# Minibinder mutations against a Bacillota head-tail connector protein

The target is a head-tail connector protein from Bacillota, or possibly one domain of it. Its site is mostly helical, taking in the stretch around L51 and the run from K77 to C93, with loop residues N49 and Y94 to D97 at the edges.

Target sequence: MSQELLNETKEYLRIEVDYTEEDPFLSNLILAAKEYVKNATSVVVDDSNGLHRLAIFILISHWYENREAVSTGSVSKNLEFSLKSILLQIENCYSGDVL

Starting minibinder, 89 residues: SEARERRNFKMEKMFLFAEEIFNRKAGGKDPDKQIMINIKFDKKEGEFVITLETNYGNEVEKTLPLDEVESLSDDELKEILEEYIDELL

Folding the sequences together gives this model.
Amino acid sequence: MSQELLNETKEYLRIEVDYTEEDPFLSNLILAAKEYVKNATSVVVDDSNGLHRLAIFILISHWYENREAVSTGSVSKNLEFSLKSILLQIENCYSGDVL
Amino acid sequence: SEARERRNFKMEKMFLFAEEIFNRKAGGKDPDKQIMINIKFDKKEGEFVITLETNYGNEVEKTLPLDEVESLSDDELKEILEEYIDELL
Repeated sequence: MSQELLNETKEYLRIEVDYTEEDPFLSNLILAAKEYVKNATSVVVDDSNGLHRLAIFILISHWYENREAVSTGSVSKNLEFSLKSILLQIENCYSGDVL
Repeated sequence: SEARERRNFKMEKMFLFAEEIFNRKAGGKDPDKQIMINIKFDKKEGEFVITLETNYGNEVEKTLPLDEVESLSDDELKEILEEYIDELL
């Protein structure tokens, strides 16, 4: 797990970097978000890619605020519209490179 | 390929600019308002096809030639995308 990604996740969620009490939970959310994106797009998350980072931060933020959704891996209907947009764009940028 | 990677970087940049602009003008003020942004490259015409759609029924489709996008600064590109977003809203 990249410490840089964890710190950026905290910044996105407005958590102070030196507050480490939730680091194990946040690390699990990062892994879950990466798996969600991979399953949805067939593209492995690249931590340096701005679209990939936006997708995982949206998922992490959703699950951080909605702990019940973490256990089911679900997203709200309102979130689905904008998340679908990002996931489609990830596919557009990578599917054109494969065959 | 190097050309495909450059196009992908431009598409990602335009997506992020459009997302930021929409969030500033609408989505950040009303979380029920959402945008779908789809940017494709039409290899035959040599142009990006930019489709913007809101979850409340508005839609805009624009094209930008690759040569034009490559010649524009980030600020100029943001100005164009802001015009598209203004039409969408």

The binder meets this site with its first helix, its first strand and nearby loops. All structures and effects described here are computed, and none is measured by experiment. Each design is compared with its parent, the best design up to that point.

## R4W/E12S

On the binder's first helix, R4 forms a salt bridge with target D97, while E12 hydrogen-bonds to target N49 and packs against L51 and C93. After R4W/E12S, the binder is predicted to hold the target more loosely than the parent does. No reliable pose emerges. Tryptophan lacks the charge and serine the reach of the original residues, so either mutation could be responsible.

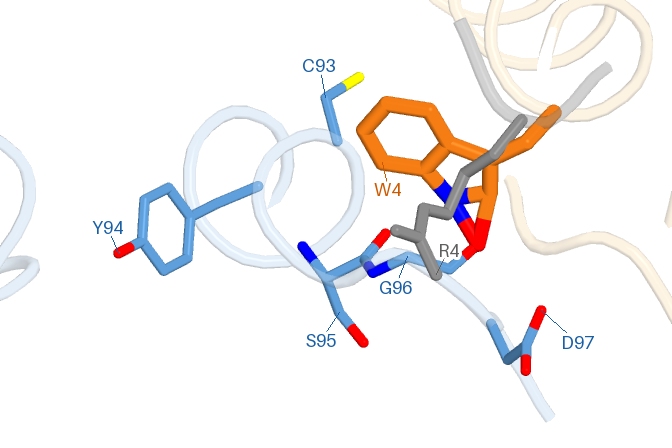
R4W near target C93 to D97, with the old side chain in gray, the new one in orange and target residues in blue. Each close-up shows one of several predicted models, with close polar atoms joined by dashes; the text counts only contacts that most of the models share.

## K40N/E53K

Binder K40, on the first strand, grazes target N92, and E53, on the second, grazes target F81. With K40N/E53K, predicted binding is poorer. The pose is uncertain, and such light contacts do not explain the loss.

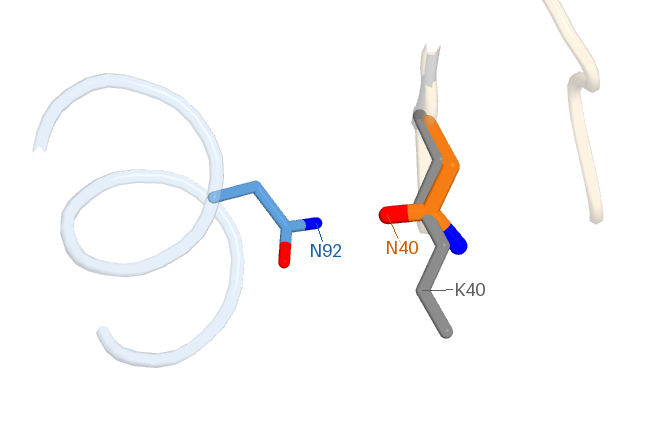
K40N beside target N92, overlaid on the parent's pose.

## F15M

F15, on the binder's first helix, packs against target L51, S85, I86 and Q89. Introducing F15M is expected to lower binding. The model cannot place this variant with confidence. Methionine is also hydrophobic, but probably fills this space less well than a broad, rigid ring.

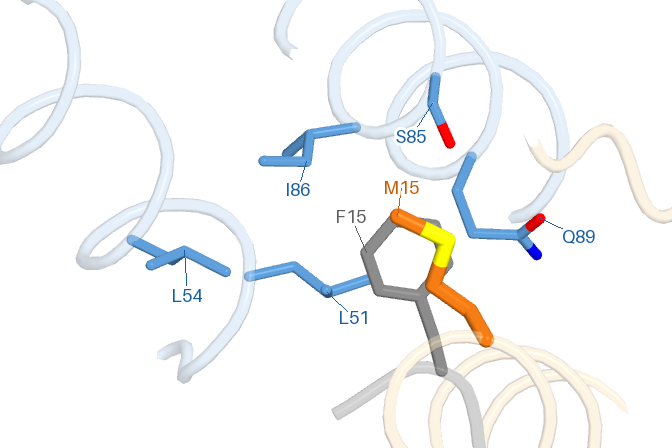
F15M among target L51, L54, S85, I86 and Q89.

## Q34L

Binder loop residue Q34 hydrogen-bonds to the backbone of target N78 and packs against N78 and F81. After Q34L, predicted affinity is about level with the parent's. Leucine might trade hydrogen bonding for nonpolar contact, but without a dependable pose that is speculation. The parent stays.

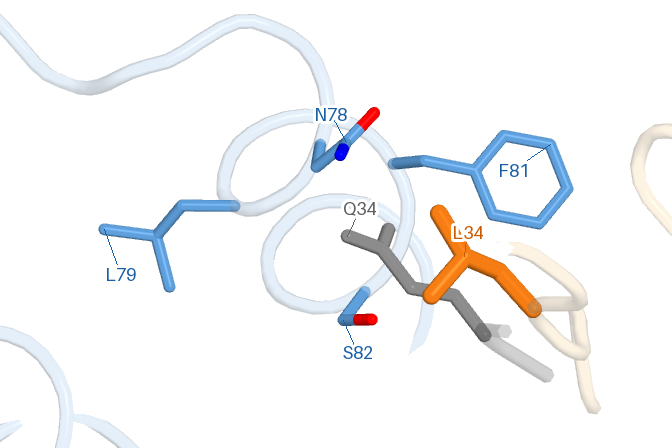
Q34L near target N78, L79, F81 and S82.

## I39E

I39, on the binder's first strand, hydrogen-bonds through its backbone to target Q89 and N92 and packs on Q89. The computed effect of I39E is unfavorable for binding. Its pose is unresolved. Glutamate keeps the same backbone groups, so the likely cost lies in lost packing or a poorly accommodated charge.

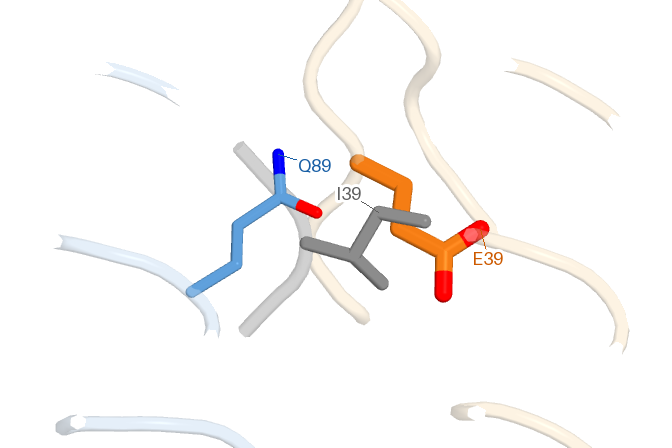
I39E beside target Q89.

## L16Q

L16, on the binder's first helix, rests against target G50 and L51. Once L16Q is made, the modelled interaction is undermined. No firm pose is found, but a polar amide plausibly suits this nonpolar surface poorly.

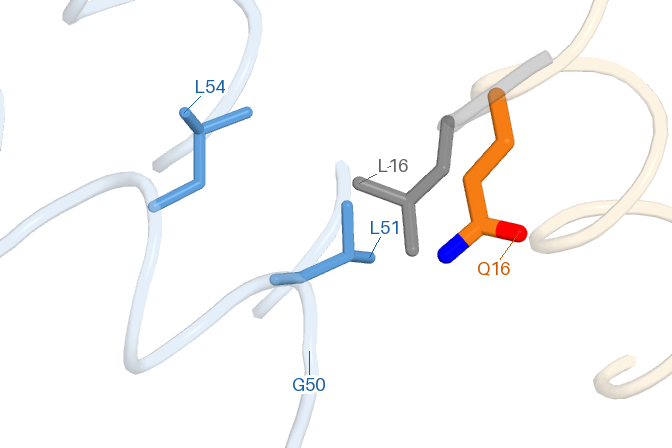
L16Q near target G50, L51 and L54.

## M11V

M11, on the same binder helix, packs on target C93. After M11V, the binder is predicted to grip less tightly than the parent. Its placement is doubtful. Valine may be too short to reach C93, and its branching is less suited to a helix.

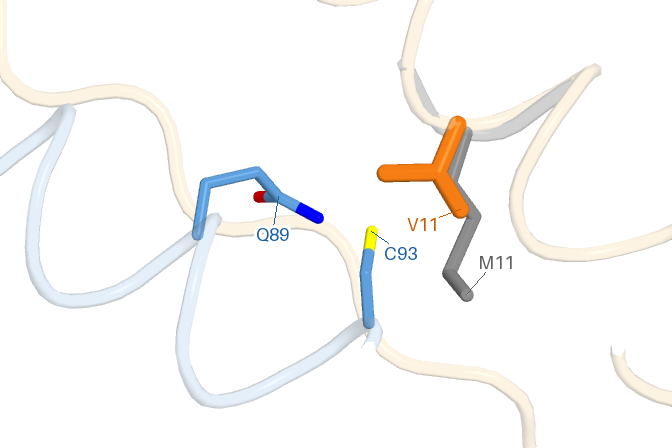
M11V near target Q89 and C93, overlaid on the parent's pose.

## M36F

M36, on the binder's first strand, lies against target F81, K84 and S85. If M36F is made, binding is predicted to be better. F36 keeps those partners and reaches target L88, while binder E53 now packs on target F81. The ring probably covers this largely nonpolar helix face more fully. This design becomes the parent.

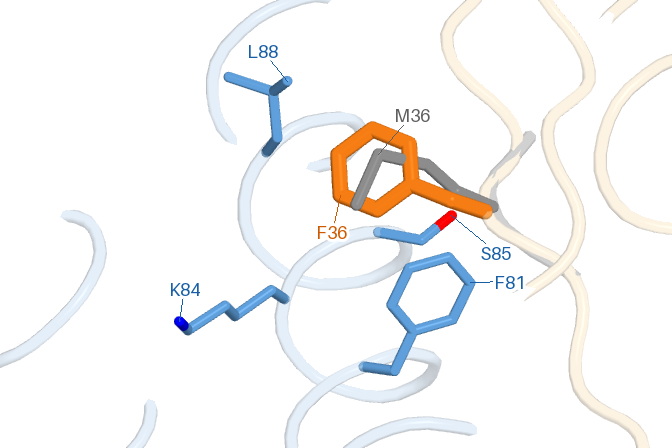
M36F against target F81, K84, S85 and L88.

## E19V/K40M

Binder E19, on the first helix, only brushes target L54, and K40 packs on target L99 in this parent. Introducing E19V/K40M is expected to lower binding sharply. There is no trustworthy pose, and the old contacts explain neither the size of the loss nor which mutation causes it.

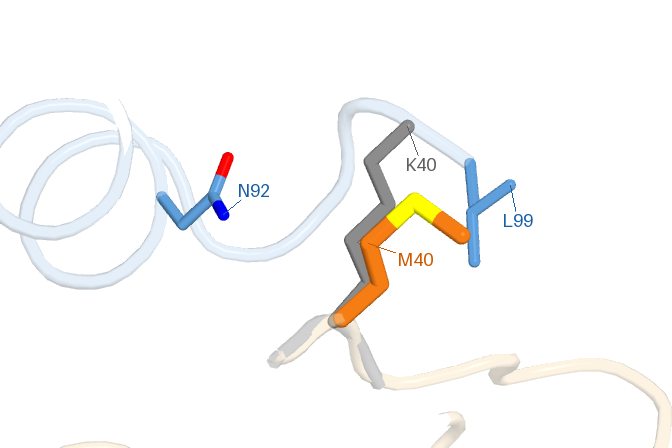
K40M near target N92 and L99, overlaid on the parent's pose.

## I37E

I37, on the binder's first strand, makes a backbone hydrogen bond to target S85. After I37E, the binder shows a large loss in predicted affinity. It has no settled pose. Since the contact uses the backbone, the damage may be indirect, with glutamate destabilizing the strand that presents it.

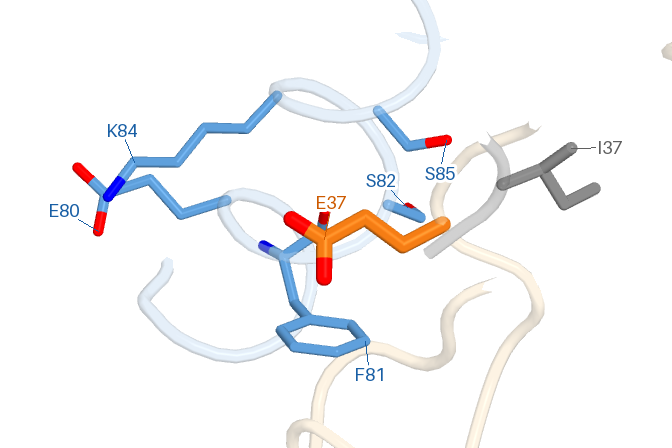
I37E near target E80, F81, S82, K84 and S85, overlaid on the parent's pose.

## E5R/E19F

On the binder's first helix, E5 has no lasting contact with the target, and E19 only brushes target L54. The computed effect of E5R/E19F is favorable for binding. R5 forms a salt bridge with target D97, and F19 packs against target L54, I58 and I86. Binder Q34 and the I35 backbone gain hydrogen bonds to target S82, while binder N38 loses its bond to target N92.

Both mutations make chemical sense: a positive charge faces an aspartate, and a ring spans a hydrophobic patch that valine may be too short to reach. Neither is tested alone, so the credit cannot be divided. Both are carried forward.

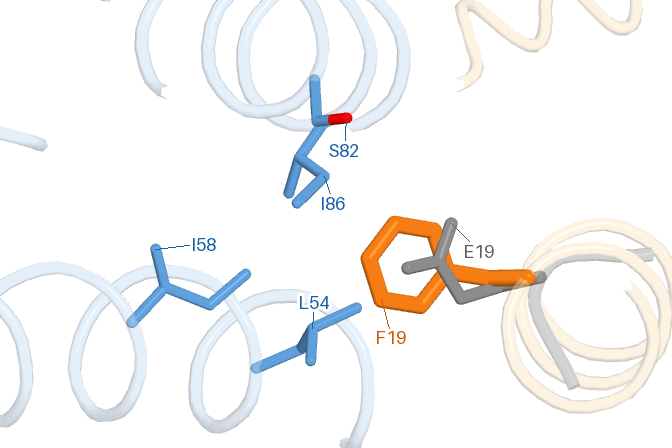
E19F against target L54, I58, S82 and I86.

## R5Y/Q34V

Binder R5 pairs with target D97, while Q34 packs on target N78 and F81 and hydrogen-bonds to S82. Once R5Y/Q34V is made, the modelled interaction is severely weakened. The pose is unreliable. Tyrosine cannot form the salt bridge, and valine has no side-chain hydrogen bonding. The earlier tolerance of Q34L, in another parent, cautions against blaming the lost amide alone.

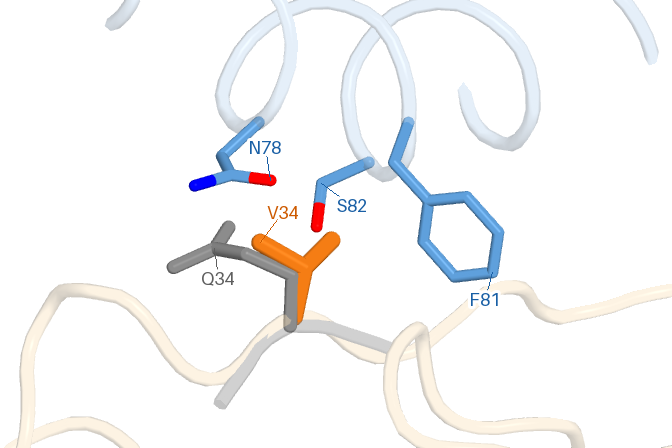
Q34V near target N78, F81 and S82, overlaid on the parent's pose.

## N8T

N8, on the binder's first helix, packs on target C93 and hydrogen-bonds to its backbone. After N8T, the binder is predicted to hold on about as tightly as the parent. T8 keeps the packing without the hydrogen bond, suggesting that the bond contributes little. The parent retains N8.

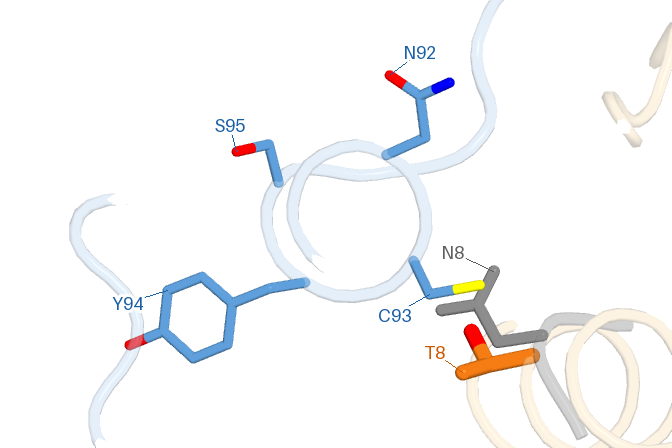
N8T near target N92, C93, Y94 and S95.

## L16V

In this parent, binder L16 packs against target G50, L51 and L54. With L16V, predicted binding is better. V16 touches only L51, but other binder residues gain packing: F15 on target L54, F19 on target S82 and Q34 on target L79. Q34 loses a hydrogen bond to S82. A smaller side chain that, unlike glutamine, stays nonpolar may let the neighboring rings settle closer. This design becomes the parent.

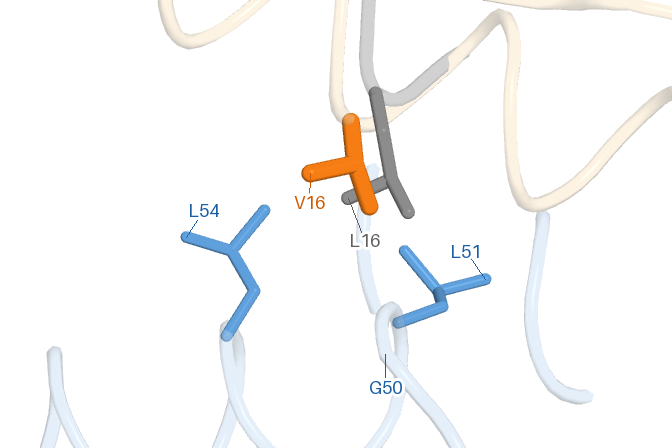
L16V near target G50, L51 and L54.

## I35T/N38L

On the binder's first strand, I35 makes a backbone hydrogen bond to target S82, and N38 lightly touches target L88, Q89 and N92. Introducing I35T/N38L is expected to lower binding greatly. No convincing pose results, and this design alone cannot separate the two mutations.

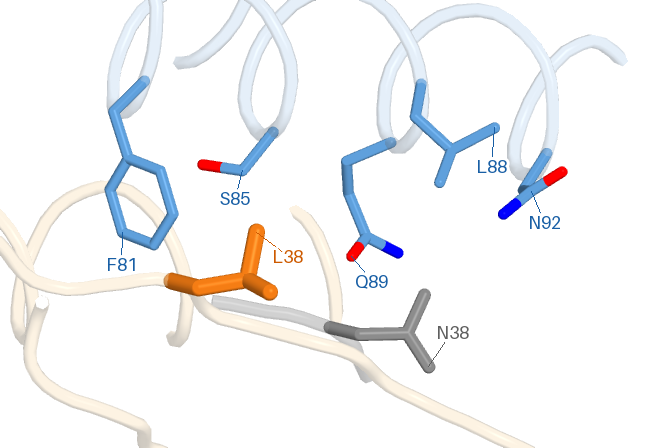
N38L near target F81, S85, L88, Q89 and N92, overlaid on the parent's pose.

## F41Y

F41, on the binder's first strand, makes no persistent contact with the target. After F41Y, predicted affinity matches the parent's. Y41 also stays clear, so its added hydroxyl probably has nothing to engage across the interface. The parent stays.

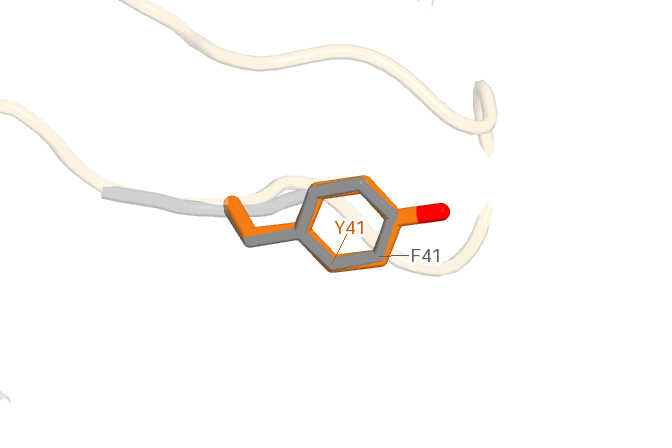
F41Y, with no target residue close enough to be drawn.

## I35T

Here the only mutation is at binder I35, whose backbone bonds to target S82. The computed effect of I35T is strongly unfavorable for binding. The pose is again uncertain. Threonine keeps the backbone groups and the branching, so isoleucine's hydrophobic bulk may be what holds the strand in position. This mutation could account for the I35T/N38L loss, leaving the effect of N38L unknown.

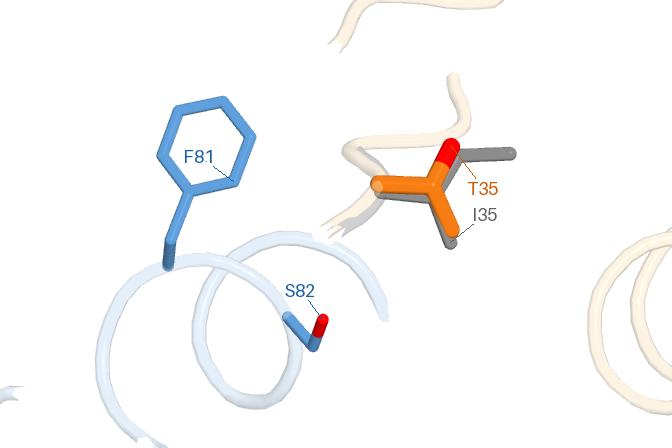
I35T near target F81 and S82, overlaid on the parent's pose.

## N8T/I35T

Binder N8 packs on target C93 and bonds to its backbone, while the I35 backbone bonds to target S82. Once N8T/I35T is made, the modelled interaction is badly undermined. No clear pose is obtained. Given the single mutations, I35T is the likely cause, and N8T does not offset it.

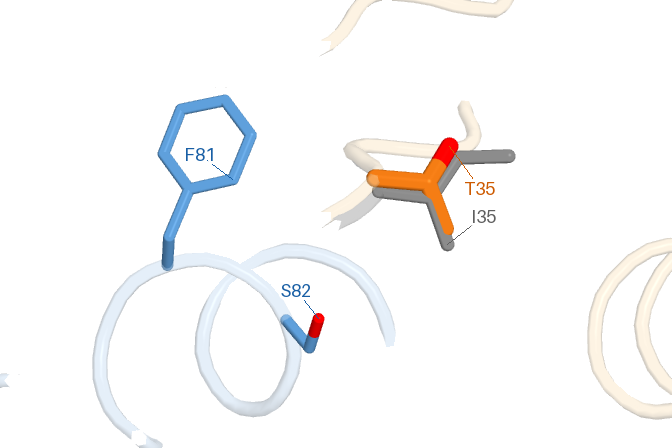
I35T near target F81 and S82 in the N8T/I35T design, overlaid on the parent's pose.

## What the predictions favor

The best design carries E5R/L16V/E19F/M36F. It is predicted to bind far better than the starting design, and its modelled interface is confident.

Final sequence: SEARRRRNFKMEKMFVFAFEIFNRKAGGKDPDKQIFINIKFDKKEGEFVITLETNYGNEVEKTLPLDEVESLSDDELKEILEEYIDELL

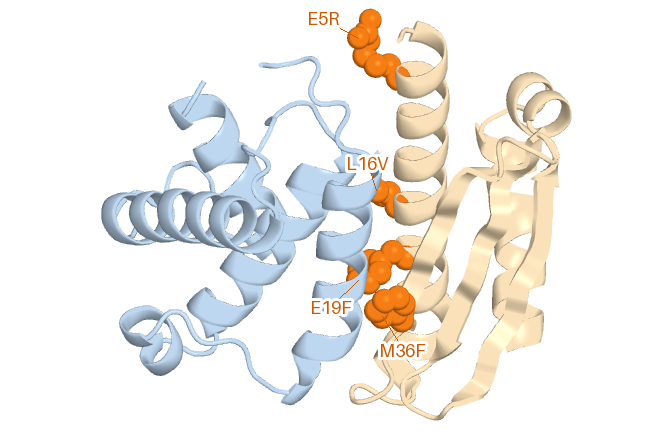
The final complex, with the target in pale blue, the binder in pale orange and side chains that differ from the start as orange spheres.

On the binder's first helix, the predictions favor aromatic rings at 15 and 19 over target L51, L54, I58 and I86, although F19 is only tested together with R5. Position 16 does best small and nonpolar. Binder M11 and E12 remain against target C93, and position 8 accepts asparagine or threonine. Salt bridges from binder R4 or R5 to target D97 are absent from the final model, so their value is less certain.

On the first strand, the predictions favor phenylalanine at 36, against target F81, K84 and S85. Isoleucines at 35, 37 and 39 present backbone hydrogen bonds to target S82, S85 and Q89. Just before them, binder Q34 bonds to the target backbone around N78, though leucine may be tolerated there.

The mutations to avoid are polar or charged replacements for those isoleucines, especially at 35 and 37, along with glutamine at 16, methionine at 15 and valine at 11.